Designing a nanobody against a bacterial HigA antidote protein

How can a binder cover exposed nonpolar side chains without stranding the polar groups between them? This site on a bacterial addiction module antidote protein of the HigA family mixes leucines and aromatic rings with acidic side chains and loop backbone. Burying the nonpolar surface releases water, while burying a polar group costs energy unless it finds a partner.

Target sequence: MTRKRNPSTPGDILKHEFMEPLSLTAYRVAKQTGLQPIHISEIIKGKRRITAETSLLLGKFLGTSATYWMDLQTSHDLRIAQREMADRLKAVMPYVA

Starting nanobody sequence: QVQLQESGGGLVQPGGSLTLSCAASGYTDSIIYMGWFRQAPGKENEGVAAINVRGGITTYADSVKGRFTISRDNAKDTVYLRMNSLKPEDTAIYYCASLVVDYESEEVETYWGQGTQVTVSS

Predicted starting complex, target first:
């Protein structure tokens, strides 16, 4: 069984799909959003979760919907959890009315 | 799906000017930014200029800053690249690109035009 890659983080998408094509640095993103540069760098590295505040600010600055970044965080968290707790999920029986 | 149609390329003398345009069609409401990339013979693809279609954020490669201007016509989903003070080093195929977000799948896709040749020589 081959080892699966970790899913792309919201920070990977921010860096590779938005910042690189637009030539934006973490410093410029932070300055324009009011976030701290260290927070942007940590998000890019996958070390910091995206909060609702950050999602609103990034969405406004980058032109995405207000919820896009937080939705990416939620989807990433679920993919990781589903992989890590697959056996626990199998043990839970669906409710049948 | 987004389709991009470029125009405005051609042959121009050093110091001359050209304006490229890129018209987007299809599912254009999902476009986040549009921009221009170029590839000269024997060189890697280089980002030239980009504009965020909602916020008006513009960026430029250092090699073109002060000479090139990107702008957008919101009514027509069209971006323009006005190129002034052209140099032989600006000779390349110029590609329009758009970044699209599908909010249901959360996927990001980049769509590319076919390219338009810009040649700067005497």
């Amino acid at each position: 069984m081959t080892r699966k890659r970790n899913p792309s983080t919201p920070g990977d998408i921010l860096k590779h799909e938005f910042m690189e094509p637009l030539s934006l640095t973490a410093y410029r993103v932070a300055k324009q959003t009011g976030l701290q540069p260290i927070h942007i760098s940590e998000i890019i590295k996958g070390k910091r979760r995206i909060t609702a505040e950050t999602s609103l600010l990034l969405g406004k600055f980058l032109g995405t919907s207000a919820t896009y970044w937080m939705d990416l965080q939620t989807s990433h968290d679920l993919r990781i959890a589903q992989r890590e707790m697959a056996d626990r999920l199998k043990a839970v029986m669906p409710y049948v009315a | 799906q987004v389709q991009l149609q470029e125009s405005g390329g051609g042959l121009v003398q050093p110091g001359g000017s050209l304006t490229l345009s890129c018209a987007a069609s299809g599912y254009t409401d999902s476009i986040i930014y549009m921009g221009w990339f170029r590839q000269a013979p024997g060189k890697e693809n280089e980002g030239v200029a980009a504009i965020n279609v909602r916020g008006g954020i513009t960026t430029y490669a250092d090699s073109v800053k002060g000479r090139f201007t990107i702008s957008r016509d919101n009514a027509k989903d069209t971006v323009y690249l006005r190129m002034n003070s052209l140099k032989p080093e600006d000779t390349a195929i110029y590609y329009c690109a758009s970044l699209v977000v599908d909010y249901e799948s959360e996927e990001v896709e980049t769509y590319w035009g076919q390219g338009t040749q810009v040649t700067v020589s005497s």

Residues are numbered sequentially along each chain, without an antibody numbering scheme. All structures and binding changes here come from a computer model's assessment of each variant's interface, and none is measured. Each step mutates the template, meaning the best design so far, and is compared with it.

1. Problem: What does T110K in the binder's CDR3 do? Solution: Predicted binding is essentially unchanged, and the template stays. T110 only grazes target E17, whereas the longer, positive lysine forms a salt bridge with it. The cost of drawing both charges away from water may offset their attraction.

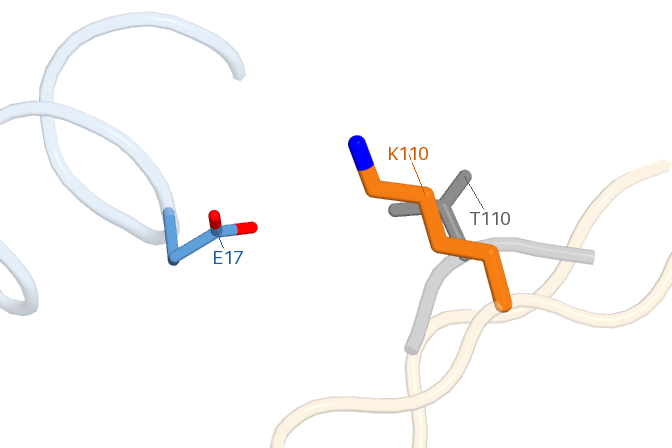
T110K beside target E17, with the old side chain gray, the new one orange and target residues blue. Throughout, dashed lines are the polar contacts of just the one model drawn; a bond that most other predictions lack is treated as absent in the text.

2. Problem: How do A50G and R54P in CDR2 fare together? Solution: The pair ranks worse and is dropped. In the template, A50 lightly touches target P21 and L22, and R54 rests against target G63. The variant has no reliable modelled pose. Glycine loosens a backbone and proline restricts it, so either could disturb CDR2.

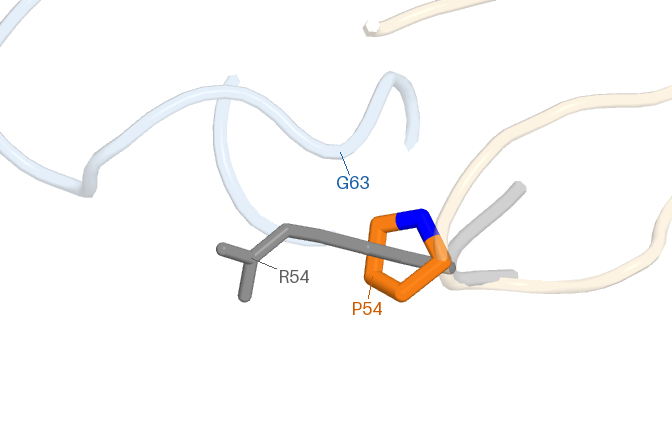
R54P near target G63, with the variant laid onto the template's pose.

3. Problem: What follows from I32L in CDR1 with Y103F in CDR3? Solution: A predicted loss, so neither is kept. I32 lies against target F18 and T64, while Y103 contacts target T64, S65 and Y68 and hydrogen-bonds to the S65 backbone. Leucine's different branching or phenylalanine's missing hydroxyl could be responsible, but the new contacts are uncertain.

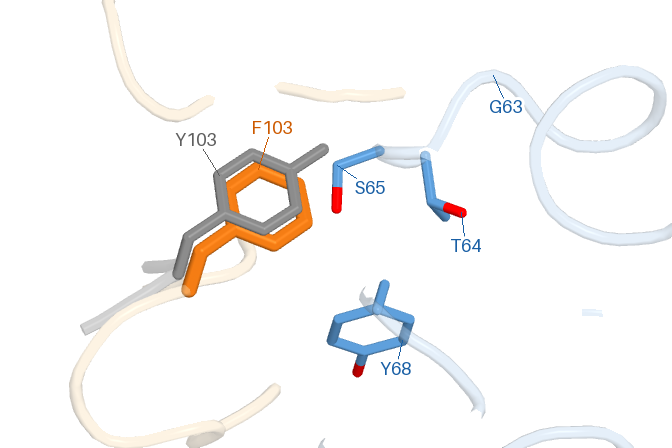
Y103F with target G63, T64, S65 and Y68.

4. Problem: What happens when V101I accompanies T110K in CDR3? Solution: The variant is predicted to bind more tightly and becomes the template. V101 touches target Y68, and isoleucine, one carbon larger, also reaches target T64, although binder Y103 gives up its own T64 contact. K110 again pairs with target E17. Since T110K alone makes little difference, the gain probably comes from fuller packing by I101, perhaps helped by the lysine.

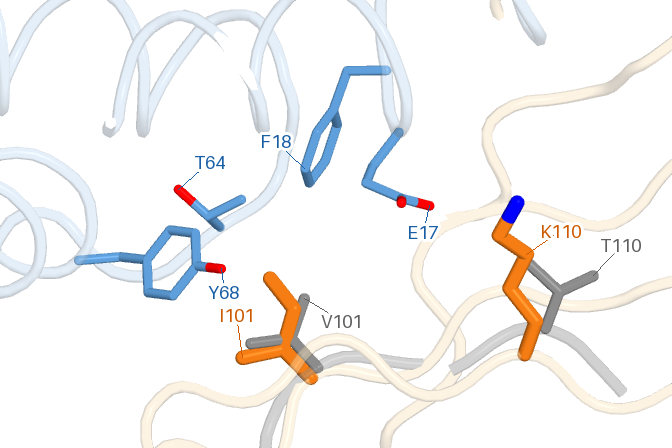
V101I and T110K with target E17, F18, T64 and Y68.

5. Problem: How does Y33N in CDR1 affect the interface? Solution: It is computed to be strongly unfavorable and is discarded. In this template, Y33 hydrogen-bonds to the backbone of target E17 and leans on target L22. The model cannot place the variant confidently. Asparagine can form hydrogen bonds too, but probably lacks the reach and nonpolar surface to do both jobs.

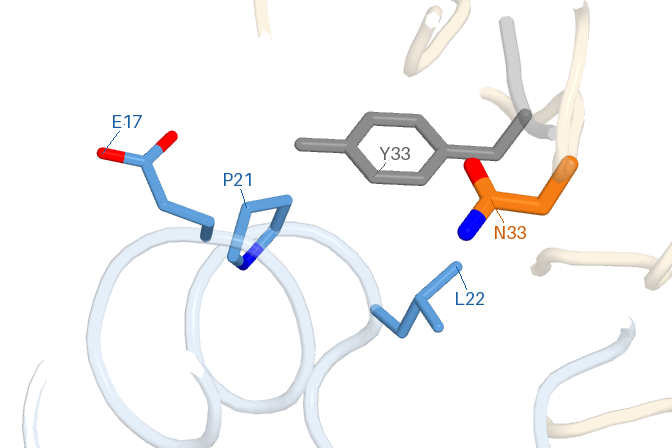
Y33N with target E17, P21 and L22.

6. Problem: What is the effect of L99Y and K110R in CDR3? Solution: The design ranks about level with the template, which is retained. L99 contacts target F18, whereas Y99 meets target P21. R110 keeps the salt bridge to target E17 and adds a hydrogen bond to the target H16 backbone. Binder I32, Y33 and T58 gain contacts, but Y33 loses its bond to the E17 backbone, so the changes may cancel.

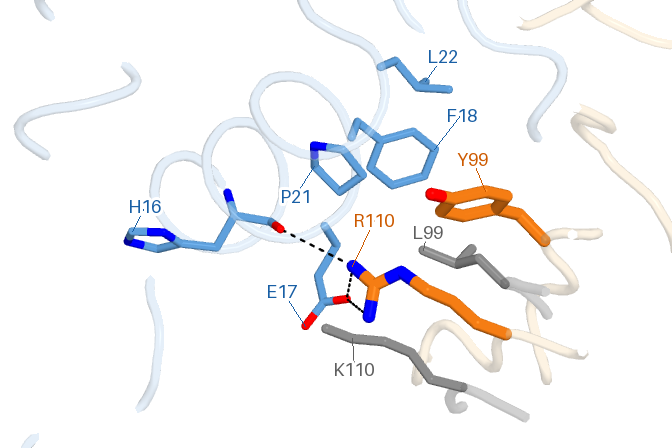
K110R and L99Y with target H16, E17, F18, P21 and L22.

7. Problem: How does CDR3 respond to Y103W? Solution: The predicted loss is large, and tyrosine stays. Y103 sits against target S65 and Y68 while bonding to the S65 backbone. Tryptophan is bulkier and puts its hydrogen-bond donor elsewhere, which may spoil that fit, though no dependable pose confirms it.

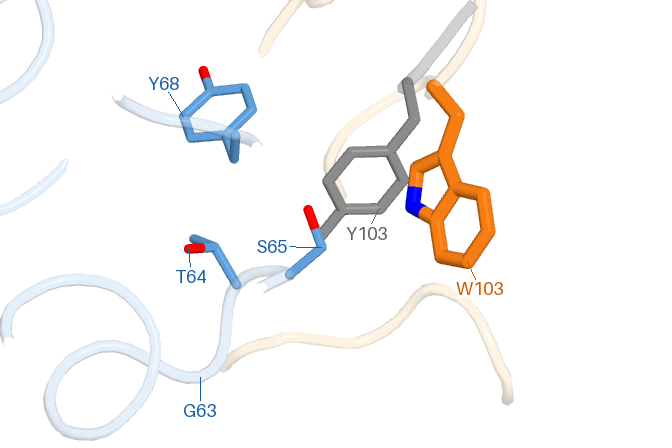
Y103W with target G63, T64, S65 and Y68.

8. Problem: What comes of pairing Y33S in CDR1 with E106D in CDR3? Solution: This variant ranks far worse and is set aside. Serine removes the ring that spans target E17 and L22. Aspartate shortens a side chain that contacts target D71 and L72 and hydrogen-bonds to target S75, while keeping its negative charge. The new arrangement is uncertain, and the loss cannot be assigned to either mutation.

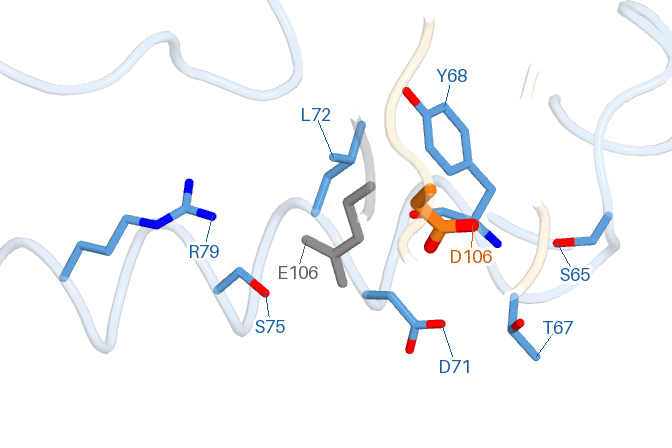
E106D laid onto the template's pose, with target residues including Y68, D71, L72 and S75.

9. Problem: What do Y33H in CDR1 and I57E in CDR2 do together? Solution: The predicted effect is negative, and the template stands. Histidine may not reach the target E17 backbone as tyrosine does, and glutamate puts a charge where I57 meets the nonpolar ring of target F61. Either could matter, but the model offers no trustworthy placement.

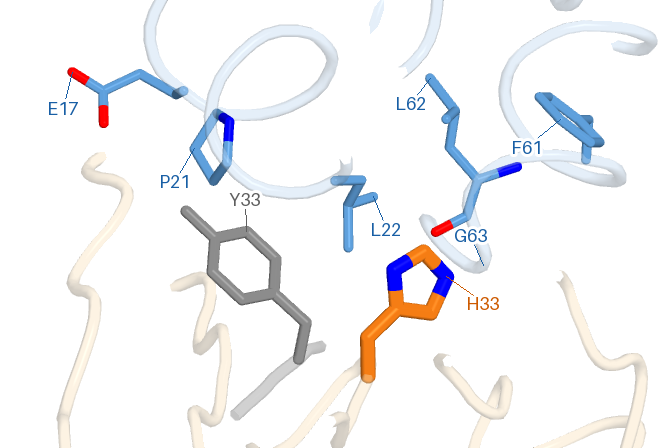
Y33H with target E17, P21, L22, F61, L62 and G63.

10. Problem: How does Y103D in CDR3 compare with the template? Solution: It is predicted to bind more weakly and is not kept. Its contacts are unresolved, but a short, charged aspartate is unlikely to replace the ring's packing against target S65 and Y68. It also cannot normally donate a hydrogen bond.

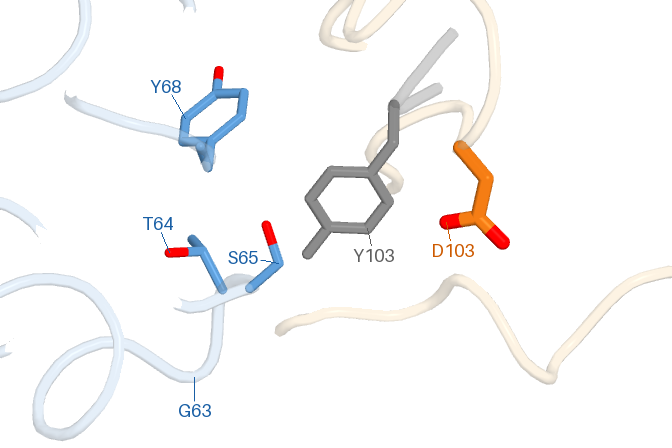
Y103D with target G63, T64, S65 and Y68.

11. Problem: What about Y103Q at the same position? Solution: Glutamine is computed to be unfavorable, so Y103 remains. No convincing pose emerges. Because this side chain is neutral and can donate hydrogen bonds, the result suggests that tyrosine's shape against target S65 and Y68 matters as well.

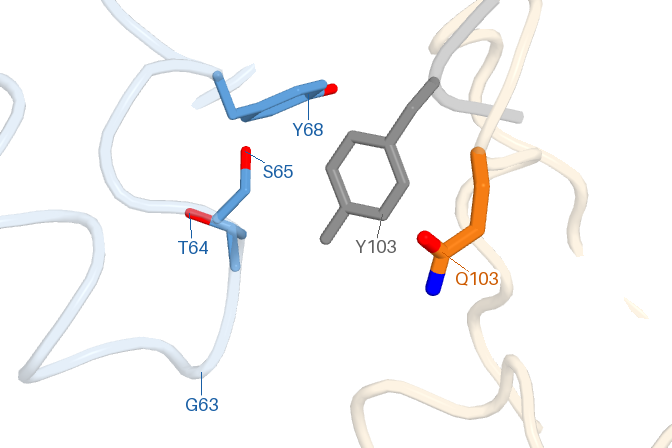
Y103Q with target G63, T64, S65 and Y68.

12. Problem: Where does Y33F in CDR1 plus Y103S in CDR3 rank? Solution: It ranks worse, and neither is carried forward. Phenylalanine lacks the hydroxyl that bonds to the target E17 backbone, and serine lacks the ring that lies on target Y68. With two mutations and an uncertain structure, the cause stays open.

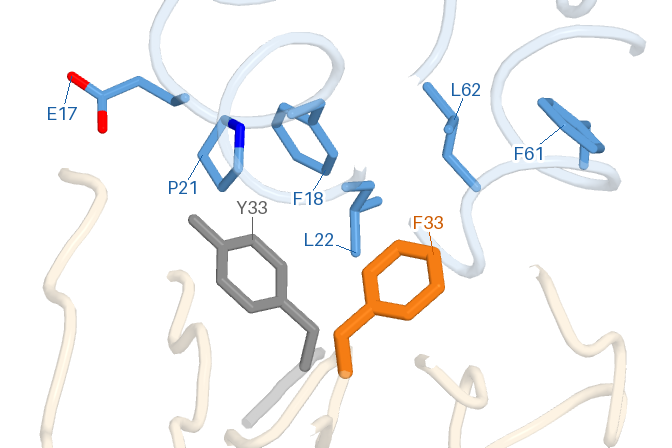
Y33F with target E17, F18, P21, L22, F61 and L62.

13. Problem: What does E106L in CDR3 bring? Solution: A predicted gain, making this the new template. E106 hydrogen-bonds to target S75 and touches target D71 and L72, but holds its negative charge close to that of D71. Leucine gives up the hydrogen bond, keeps the packing and adds target Y68. Binder T59 also picks up target L24. Less repulsion and more nonpolar contact plausibly outweigh the lost bond.

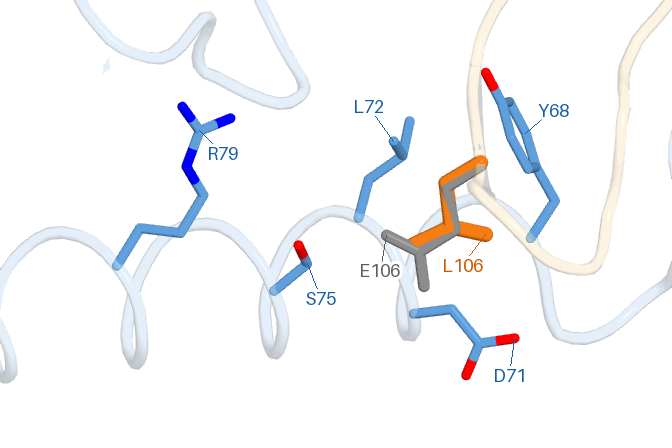
E106L with target Y68, D71, L72, S75 and R79.

14. Problem: How does S105T in CDR3 fare? Solution: The predicted effect is neutral, and serine is retained. Neither side chain makes a consistent target contact, which may explain the result. Elsewhere, binder A50 meets target L22 and binder N52 bonds to the target F61 backbone, without evident benefit.

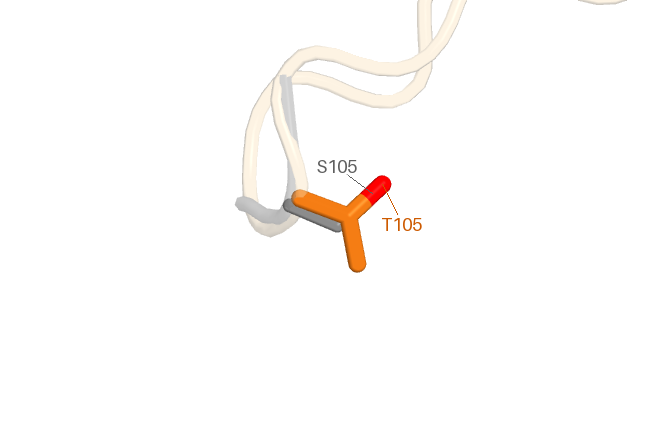
S105T, with no target residue close enough to be drawn.

15. Problem: What follows from G56D in CDR2? Solution: It is computed to be favorable and joins the template. G56 has no consistent target contact, and aspartate only brushes target R28. Nearby, binder R54 gains hydrogen bonds to the backbone of target K60 and F61. Binder I32 trades target G63 for F18, while binder Y33 and T59 lose contact with target F18 and L24, respectively. A loop adjustment or attraction to R28 may help, but the direct contact explains little.

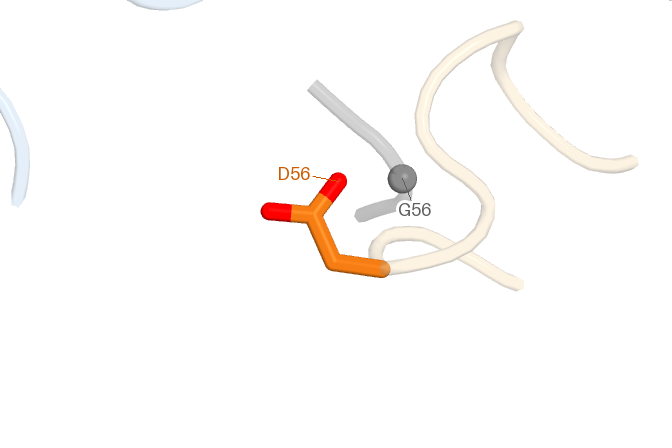
G56D, with no target residue near enough to appear.

16. Problem: What is the effect of Y33W in CDR1? Solution: The variant is predicted to bind more weakly and is not adopted. Like tyrosine, tryptophan bonds to the target E17 backbone and rests on target P21 and L22. The contacts therefore do not explain the loss, though the larger ring may fit less comfortably.

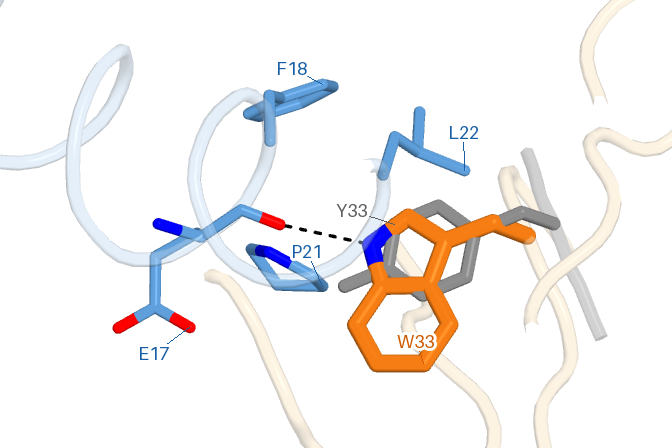
Y33W with target E17, F18, P21 and L22.

The best design overall carries G56D, V101I, E106L and T110K. It ranks far better than the start, and its interface is predicted with moderate confidence.

Final sequence: QVQLQESGGGLVQPGGSLTLSCAASGYTDSIIYMGWFRQAPGKENEGVAAINVRGDITTYADSVKGRFTISRDNAKDTVYLRMNSLKPEDTAIYYCASLVIDYESLEVEKYWGQGTQVTVSS

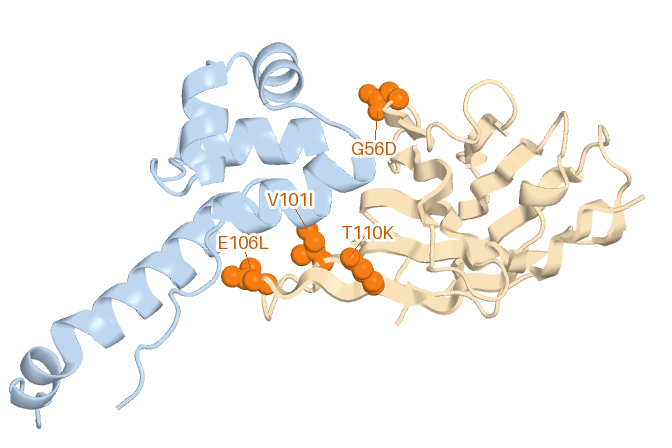
The whole final complex, with the target pale blue, the binder pale orange and the side chains that differ from the start as orange spheres.

For this target, the predictions favor nonpolar packing combined with hydrogen bonds to the target's backbone. Tyrosine is the best residue tested at binder positions 33 and 103, where it supplies both: Y33 at target E17, P21 and L22, and Y103 at target S65 and Y68. Aliphatic side chains suit the surface around target Y68, with isoleucine at binder position 101 and leucine at 106. Binder I32, I57 and L99 add further packing, although none is tested alone.

At the edges, the predictions favor aspartate at binder position 56, accompanied by R54's bonds to the target backbone, and accept lysine at 110, whose salt bridge brings no clear gain by itself. They argue against exchanging either tyrosine for a smaller polar residue or for tryptophan, and against an acidic side chain at position 106, next to target D71.